# Redesigning a Minibinder for an NAD(P)H-Binding Protein

The target is an NAD(P)H-binding protein from Lacticaseibacillus, and the sequence used may be one domain of it.

Target sequence: MANILIIGANGQIARLVRSRLLAETPVHLTLYLRRAKRLQQINPRRECVVEADVLDYQALYEAMAGVDVVYANLNGPFAVLAPTIARAMVAAGVARLVYVTHLAPEEADAMPAALKPRIHCTLIDPSRVQQPTGALPEAPQHFGNLAATRRYVADLVVQTIVNPGPNSYSSLGISKLDPDTTRPGN

Starting binder, a 67-residue minibinder: SRLREAVERAARELRSRGFDLIVVVYTFDPAADDPDTVRVRFTVVAPRPTADGEARVAPPITGTVTV

Predicted complex (target, then binder):
Amino acid sequence: MANILIIGANGQIARLVRSRLLAETPVHLTLYLRRAKRLQQINPRRECVVEADVLDYQALYEAMAGVDVVYANLNGPFAVLAPTIARAMVAAGVARLVYVTHLAPEEADAMPAALKPRIHCTLIDPSRVQQPTGALPEAPQHFGNLAATRRYVADLVVQTIVNPGPNSYSSLGISKLDPDTTRPGN
Amino acid sequence: SRLREAVERAARELRSRGFDLIVVVYTFDPAADDPDTVRVRFTVVAPRPTADGEARVAPPITGTVTV
Repeated sequence: MANILIIGANGQIARLVRSRLLAETPVHLTLYLRRAKRLQQINPRRECVVEADVLDYQALYEAMAGVDVVYANLNGPFAVLAPTIARAMVAAGVARLVYVTHLAPEEADAMPAALKPRIHCTLIDPSRVQQPTGALPEAPQHFGNLAATRRYVADLVVQTIVNPGPNSYSSLGISKLDPDTTRPGN
Repeated sequence: SRLREAVERAARELRSRGFDLIVVVYTFDPAADDPDTVRVRFTVVAPRPTADGEARVAPPITGTVTV
């Protein structure tokens, strides 16, 4: 039985992912967050809860026992949080990371050294190109589009977790397009 | 940077085609035979609007940059 660690388990996207994984797969979930009281309807046969900070290395390492995939959904900078997560993953023998965050422009070009040698990471930035400085959109007129974006991102995360290959987007109608060698088929 | 510029170009293309919500997906894949090399694939997608059963779907724009 696969075991998924969800770091930031009460985020809006993370709650959608949790619900989908429980409904659609037989996985066990470890829910890792700072304020566990915000979680509701915990199924103790499928889920366990760890109340700790993501920078608490020892707690994070212990939570990774038996984990197959780490899913992080965090607001803090990737370059600040990812080294602790990656160090714990390497020590626990976990090689697959799915990460949802707003990625600062400079962070895309400067991958943390701990990820380089051992960790395959899929990073999903739902608003990077709307706010290239990492700032959140201020306008509320996109509220319905934000909900659709959350559902879309949750679907990407679930598909990435259940189909761990680098081409896991194909079930969503996404065509691969390599500017050097590949064109979409019509 | 090459990665940032490529991603921003792809996003502007989708915006010019009428898509205003853009999701960027990066895959950081360490090379098996060179631990100092990471292949970064990016995919820029335009999520569907909230329409029930009807959606504007752009073909995604994908590129690869080695870092």

Everything here is computed, not measured: the structures are predicted, and a model judges each change in binding from those predicted interfaces.

## 1. Phe28Met + Val45Asn + Pro47Phe + Ala55Met

In the starting design, Phe28 on strand 1 packs against the target's Met111 and Cys121, and its backbone hydrogen-bonds with the backbone of Cys121. On strand 2, Val45 and Pro47 both rest on target Tyr152. Ala55, on strand 3, has no steady contact.

Predicted binding is stronger, and all four replacements are carried forward. Met28 keeps its partner's contacts and adds Leu115. Asn45 hydrogen-bonds to Tyr152, Phe47 covers Thr149 as well as Tyr152, and Met55 reaches Ala148. The likely reason is that larger nonpolar side chains at 47 and 55 bury more of the target's surface, though the four changes cannot be separated and the binder also shifts in its pose.

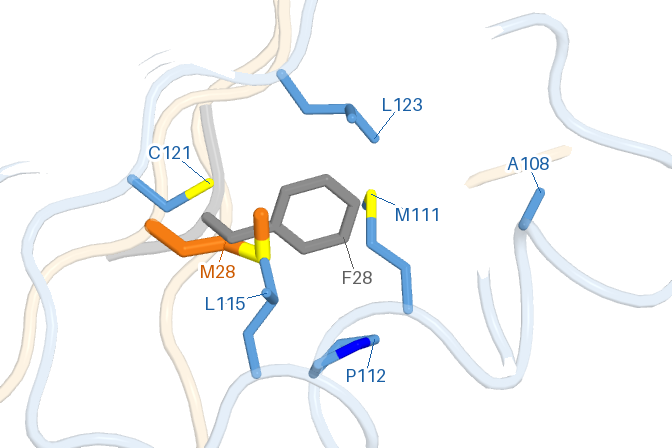
Close-up of Phe28Met near the target's Met111, Leu115 and Cys121, with the old side chain in gray, the new one in orange and the target's residues in blue. Throughout, dashed lines are the polar contacts of just the one model drawn; the discussion ignores those that don't recur across predictions.

## 2. Leu21Asn + Phe47Tyr

Leu21, on strand 1, packs against the target's Val129 and Asn145. Phe47, brought in by the first mutant, lies on Thr149 and Tyr152. The first replacement trades a greasy side chain for a polar one, while the second adds only a hydroxyl group to the ring.

This mutant is predicted to bind far more weakly, so the best design so far keeps Leu21 and Phe47. The model finds no placement of the mutant it can trust, so there are no new contacts to interpret. Both replacements add polarity where the binder had nonpolar contacts, which may be the problem, but the pair doesn't show which one matters.

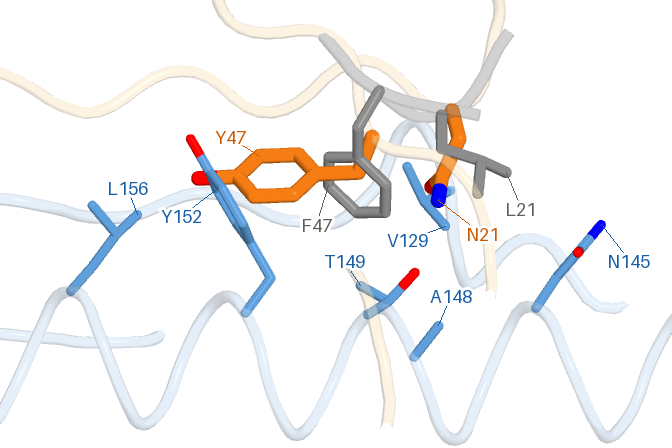
Close-up of Leu21Asn and Phe47Tyr, with the mutant laid onto the earlier design's pose, near the target's Val129, Asn145, Thr149 and Tyr152.

## 3. Leu21Tyr + Val25Trp + Val40Met

Leu21 again starts from its packing on target Val129 and Asn145. Val25, further along strand 1, sits against the target's Ile124, and Val40 on strand 2 only grazes Met111 and Pro112.

The result is a large predicted loss, and none of the three is kept. Tyr21 moves to target Arg128, Trp25 spreads over Thr122 and Ile124, and Met40 packs on Met111. Each new side chain finds a partner, yet the pose shifts and the salt bridge between the binder's Glu8 and target Arg128 disappears. Trp is much bulkier than Val, so crowding at position 25 is a reasonable suspicion, with Tyr21 an equally open one.

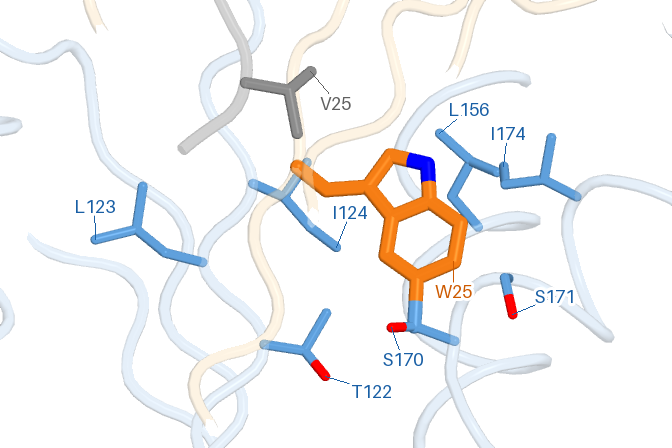
Close-up of Val25Trp near the target's Thr122, Ile124 and Leu156.

## 4. Arg15Ala + Val23Ile + Val24Phe + Met28Phe

Arg15, on helix 1, comes only loosely near target Arg128. Val23 packs on the target's Pro126, Tyr152 and Val153. Its neighbor Val24 packs on Arg128 and pairs through its backbone with Asp125. Met28 holds Met111, Leu115 and Cys121, and the last replacement returns it to the starting Phe.

The predicted effect is negative, and the best design so far stands. Phe28 makes the same contacts as Met28, so those don't explain the loss. Ile23 keeps only Pro126, and Phe24 keeps its backbone pairing but packs on Asp125 instead of Arg128. Leu21 loses both its partners, and Glu8 loses its salt bridge. The larger side chains at 23 and 24 may disturb the fit of strand 1, though the set doesn't isolate either.

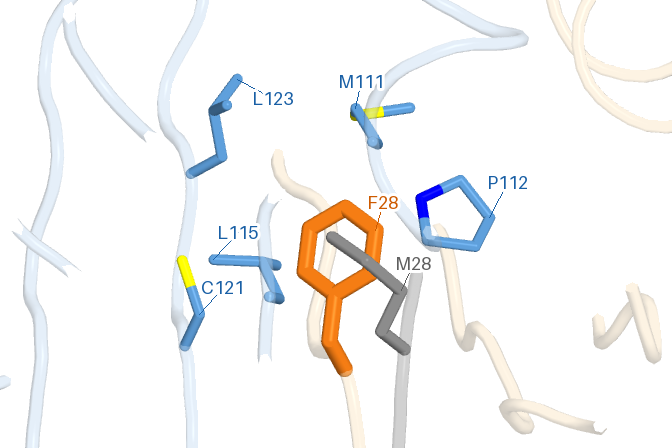
Close-up of Met28Phe near the target's Met111, Leu115 and Cys121.

## 5. Val25Thr + Asn45Leu

Val25 packs on the target's Ile124. Asn45, on strand 2, both touches Tyr152 and hydrogen-bonds to it. One replacement makes a nonpolar position more polar at nearly the same size, and the other does the reverse.

The pair is predicted to bind more weakly and is set aside. Thr25 still reaches Ile124 and gains Tyr169, while Leu45 merely brushes Tyr152 and Leu156. Leu cannot hydrogen-bond through its side chain, so the lost bond to Tyr152 probably contributes. How much Thr25 adds to the loss remains unknown.

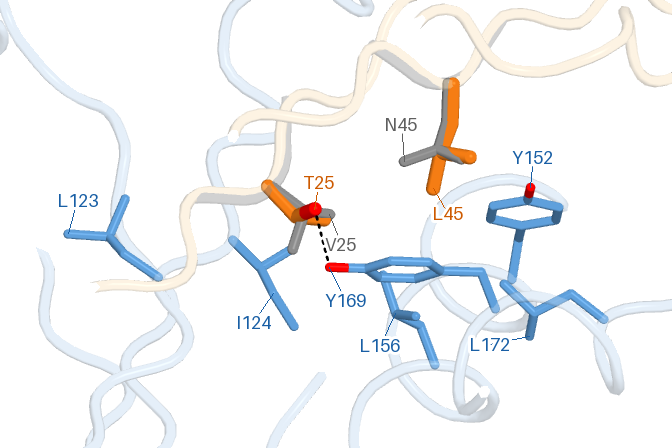
Close-up of Val25Thr and Asn45Leu, with the old binder laid onto the new pose, near the target's Ile124, Tyr152, Leu156 and Tyr169.

## 6. Leu3Val + Arg4Leu + Glu8Ile

All three positions lie on helix 1. Leu3 makes light contact with the target's Ala108 and Met111, Arg4 packs on Pro105, and Glu8 forms a salt bridge with Arg128.

A predicted loss follows, and helix 1 stays unchanged. Leu4 still packs on Pro105, but Val3 and Ile8 have no steady contact with the target. Nearby, Ile22 and Val24 also come away from Arg128 as the pose shifts. The simplest inference concerns charge: Ile8 cannot pair with the positive Arg128 as Glu8 does.

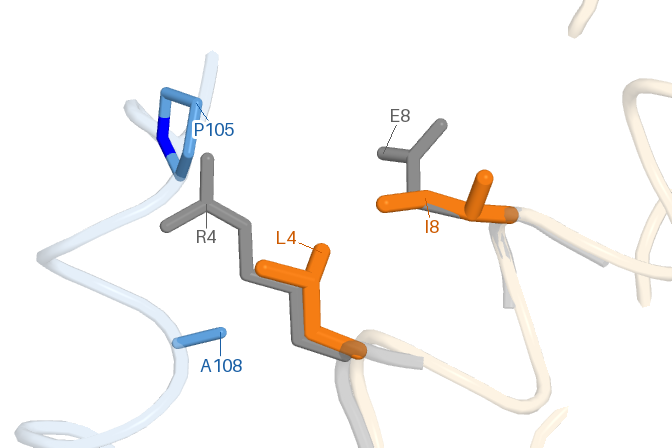
Close-up of Arg4Leu and Glu8Ile, with the old binder laid onto the new pose, near the target's Pro105 and Ala108.

## 7. Asp20Pro + Thr27Asp

Asp20 is in the loop ahead of strand 1 and only skims target Arg128. Thr27, on strand 1, lies lightly against Cys121 and Thr122.

Here the model predicts tighter binding, and both replacements join the best design so far. Asp27 now hydrogen-bonds to the target's His120 and Thr122, while Pro20 touches Arg128 and Gln130 no more than loosely. Elsewhere, the Arg4 side chain gains a hydrogen bond to the backbone of Pro105. Asp27's new polar contacts are the likeliest source of the gain, but Pro20 came with it and may share in it.

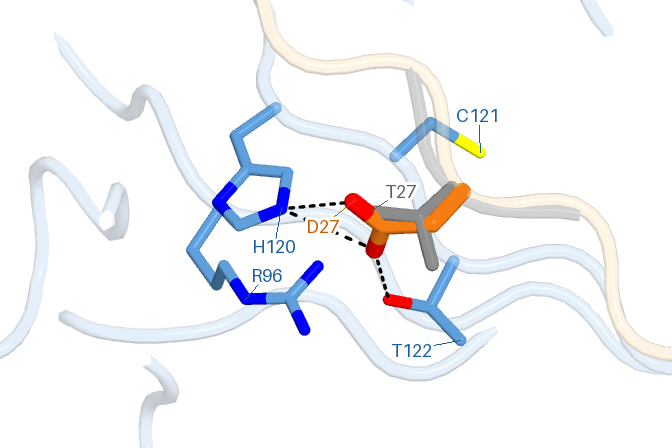
Close-up of Thr27Asp near the target's His120, Cys121 and Thr122.

## 8. Val24Ile + Tyr26Glu + Asp29Thr

Val24 pairs with Asp125 through its backbone and packs on Arg128. Tyr26, also on strand 1, packs against the target's Leu103, Met111 and Leu123, with a backbone pairing to Leu123. Asp29, in the loop after the strand, rests on His120.

Predicted binding is much weaker, and nothing is carried forward. The model cannot place this mutant with confidence, so its contacts are unknown. Tyr26Glu is the most drastic of the three chemically, since it sets a negative charge among nonpolar target residues. That makes it the leading suspect, not a proven cause.

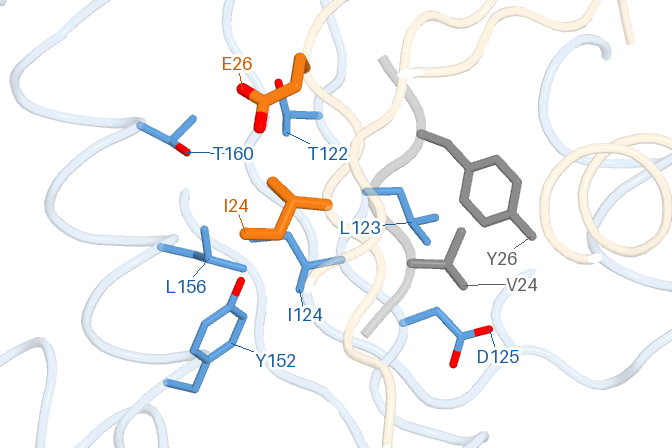
Close-up of Val24Ile and Tyr26Glu, with the mutant laid onto the earlier design's pose, near the target's Leu123, Ile124 and Asp125.

## 9. Leu3Phe + Glu8Leu

Helix 1 is changed again. Leu3 still touches the target's Ala108 and Met111 only lightly, and Glu8 still holds its salt bridge with Arg128.

The mutant is predicted to bind more weakly, so Leu3 and Glu8 remain. Phe3 packs properly on Ala108 and Met111, and Leu8 finds Val129 and Gln130. This extra nonpolar contact doesn't rescue the mutant. Glu8's salt bridge is gone, as it was with Ile8, and its loss is again a plausible reason. The pose also shifts, and Asp27 gives up its hydrogen bond to His120 while Asp29 gains one.

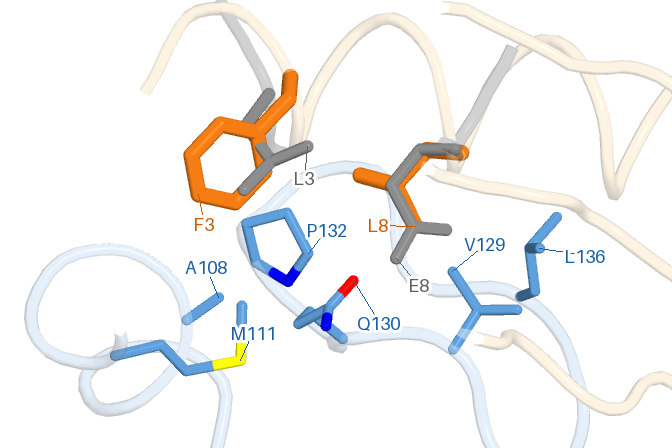
Close-up of Leu3Phe and Glu8Leu, with the old binder laid onto the new pose, near the target's Ala108, Met111, Val129 and Gln130.

## 10. Leu21Asn + Val38Leu + Pro49Ile

Leu21 packs on target Val129 and Asn145. On strand 2, Val38 sits against Pro112, and Pro49 hardly meets Asn145 and Ala148. Leu21Asn returns here without Phe47Tyr.

The predicted effect is positive, and all three replacements are kept. Asn21 retains Val129 but gives up Asn145, which Ile49 now packs against. Leu38 stays on Pro112, while Leu3 and Tyr26 both settle on Ala108. Arg4 loses its hydrogen bond to Pro105. The larger nonpolar side chain at 49 probably helps. Since Asn21 is tolerated here, suspicion for the second mutant's collapse leans toward Tyr47, although the surrounding design has changed.

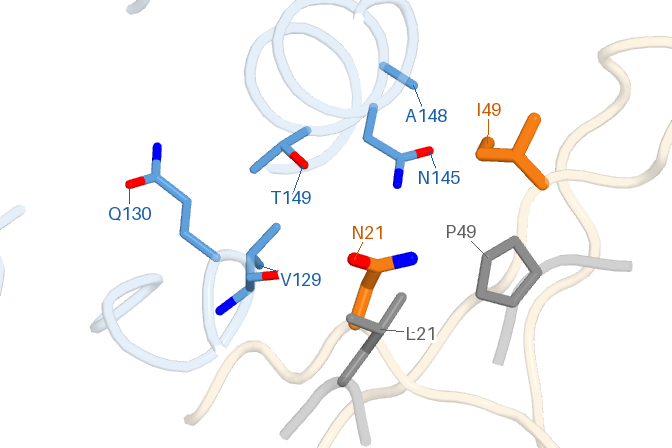
Close-up of Leu21Asn and Pro49Ile near the target's Val129, Asn145 and Ala148.

## 11. Ile22Leu + Val25Trp

Ile22, on strand 1, packs on target Arg128, and Val25 on Ile124. Trp25 is tried again, this time without Tyr21 or Met40.

The predicted loss is large, and both original residues stay. Leu22 keeps Arg128 and adds a backbone hydrogen bond with it. Trp25 touches Thr122, Ile124, Leu156, Thr160 and Tyr169, far more than Val25 does. More contact evidently doesn't mean stronger predicted binding here. Trp25 has now featured in two steep losses, which strengthens the case that it is too large for this spot.

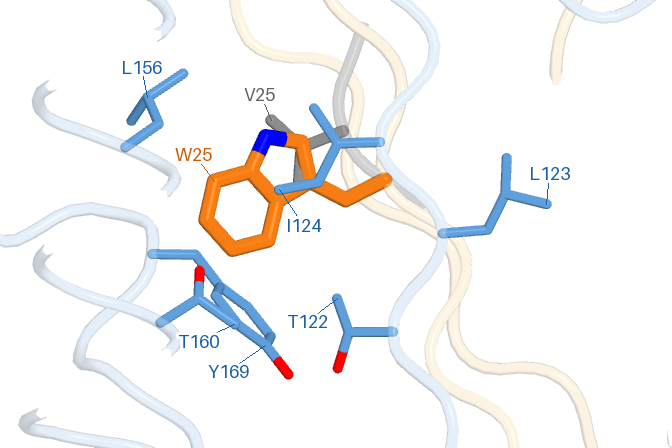
Close-up of Val25Trp near the target's Thr122, Ile124, Leu156, Thr160 and Tyr169.

## 12. Pro20Asp + Asp27Thr + Met28Phe + Asn45Phe

The first three replacements restore starting residues. Pro20 barely meets Arg128, Asp27 hydrogen-bonds to the target's His120 and Thr122, and Met28 packs on Cys121. Asn45 now only grazes Tyr152 and Leu156.

Predicted binding is weaker, and the best design so far is unchanged. Phe45 packs on Tyr152, Leu156 and Tyr169, and Phe28 reaches Met111 and Leu115 besides Cys121. Thr27, however, has only faint contacts and no hydrogen bonds. Losing those bonds may outweigh the added aromatic packing, though four changes at once leave the balance uncertain.

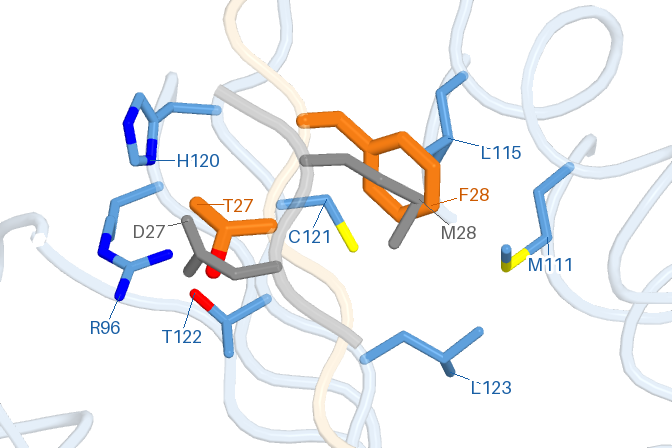
Close-up of Met28Phe and Asp27Thr near the target's Met111, Leu115, His120, Cys121 and Thr122.

## 13. Val25Tyr + Met28Leu

Val25 holds Ile124, and Met28 packs on Cys121 while pairing with its backbone.

Binding is predicted to be far weaker, and neither replacement is retained. Tyr25 extends over the target's Thr122, Ile124, Leu156 and Asn167. Leu28 keeps Cys121, along with the backbone pairing, and gains Met111. Leu3 and Tyr26 both come off Ala108. As with Trp25, a bulky aromatic ring at 25 gains contacts in a mutant that fares badly, so size is again the likely difficulty, with Leu28's share unresolved.

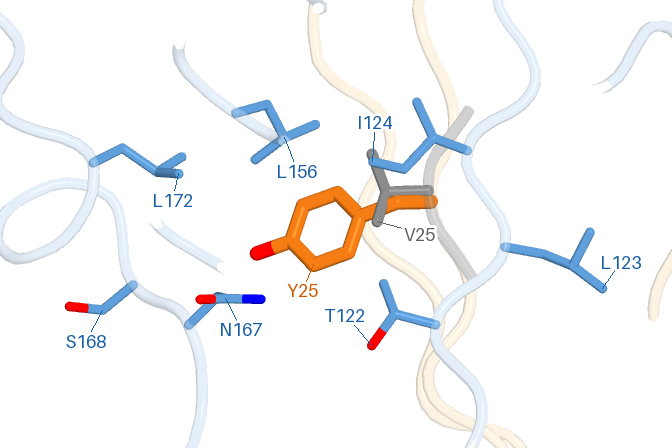
Close-up of Val25Tyr near the target's Thr122, Ile124, Leu156 and Asn167.

## 14. Val24Thr + Asp27Glu + Ile49Arg

Val24 packs on target Arg128 and pairs with Asp125 through its backbone. Asp27 hydrogen-bonds to His120 and Thr122, and Ile49 packs on Asn145.

The model predicts a loss, and the three are dropped. Thr24 keeps the backbone pairing but leaves Arg128. Glu27 has the same charge as Asp27 on a longer side chain, and it keeps the bond to Thr122 but not the one to His120. Arg49 exchanges Asn145 for Ala148. The pose shifts, and Glu8 loses its salt bridge although it is itself unchanged. Asp's shorter side chain may simply suit position 27 better.

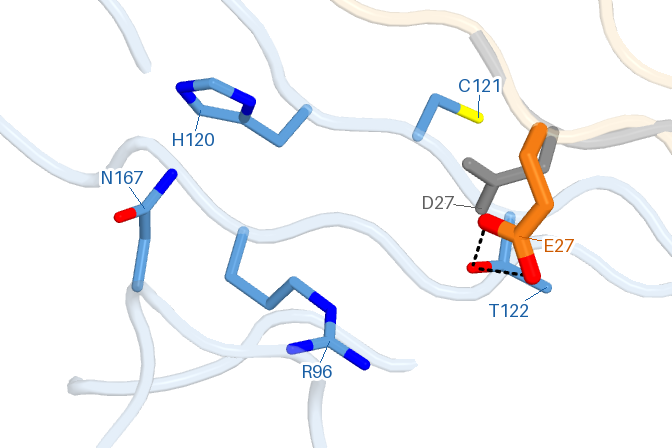
Close-up of Asp27Glu near the target's His120, Cys121 and Thr122.

## 15. Glu8Asp + Tyr26Phe + Asn45His

Glu8 forms the salt bridge with Arg128. Tyr26 packs on the target's Leu103, Ala108 and Leu123, and Asn45 still lies loosely by Tyr152 and Leu156.

Predicted binding is essentially unchanged, so the best design so far is retained. Asp8 preserves the salt bridge. Phe26 keeps Leu103, Leu123 and the backbone pairing, swapping Ala108 for Met111. His45 packs on Tyr152 and Leu156 and hydrogen-bonds to Tyr152. These are conservative changes in charge and aromaticity, which probably explains the flat result, although small opposing effects could also cancel.

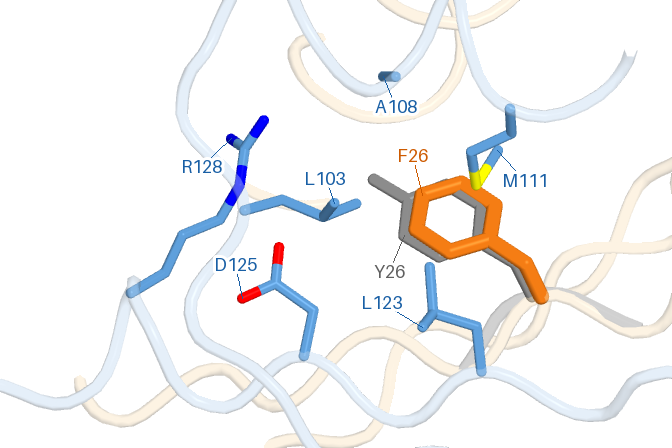
Close-up of Tyr26Phe near the target's Leu103, Ala108, Met111 and Leu123.

## 16. Thr43Leu + Pro59Leu

Thr43, on strand 2, has no steady contact with the target. Pro59, in a loop near the binder's end, packs on Thr182.

The mutant suffers a large predicted loss, and both residues stay as they were. Leu43 packs on target Tyr169, but Leu59 touches nothing steadily, so the Thr182 contact is gone. Met55 also leaves Ala148, while Ile49 gains it. These modest exchanges don't account for so large a drop.

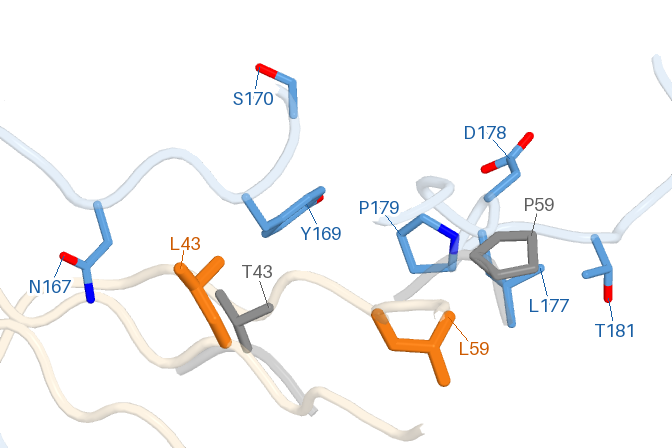
Close-up of Thr43Leu and Pro59Leu near the target's Tyr169, Asp178 and Pro179.

The overall best is therefore the design reached with Leu21Asn + Val38Leu + Pro49Ile, which also carries the replacements kept from the first and seventh mutants. Its predicted binding is far stronger than the starting design's.

Final binder: SRLREAVERAARELRSRGFPNIVVVYDMDPAADDPDTLRVRFTVNAFRITADGEMRVAPPITGTVTV

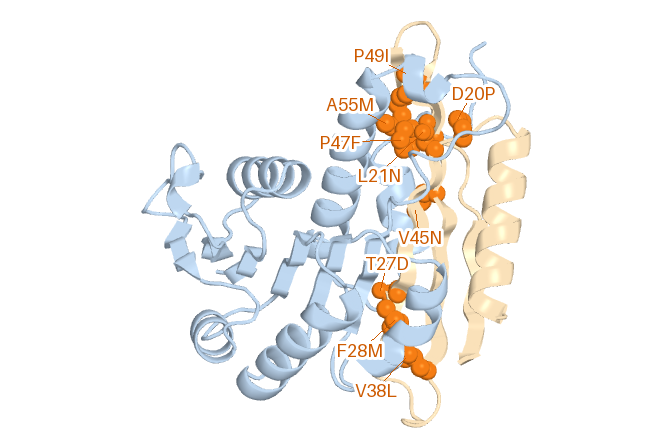
The whole final complex, with the target in pale blue, the binder in pale orange and the side chains that differ from the start as orange spheres.

## What this target wants from a binder

The predictions favor a binder that lays strand 1 along the target's 121–125 stretch, with helix 1 and strand 2 on either side of the contact. Position 25 favors a small nonpolar side chain: Val stays, while mutants with Trp or Tyr fall steeply and one with Thr falls less. Position 26 favors an aromatic ring against Leu103 and Leu123, and Glu is best avoided. Position 24 favors Val, since mutants with Phe, Ile or Thr all do worse, though always in company.

At position 27, Asp suits His120 and Thr122 better than Thr or Glu appears to. On helix 1, position 8 favors a negative charge facing Arg128; Asp seems to serve as well as Glu, while Ile and Leu coincide with losses. Leu3 is worth keeping too.

On strand 2, Phe47 and Ile49 offer useful nonpolar surface, and Met55 adds to it from strand 3. Avoid Tyr at 47 and, more tentatively, Arg at 49. Position 45 is less settled: Asn and His do comparably, while Leu and Phe appear in weaker mutants. Pro59 is safest left alone. Most of these lessons come from combined replacements, so they are leads to test one at a time. Above all, added contact is no guarantee of a predicted gain.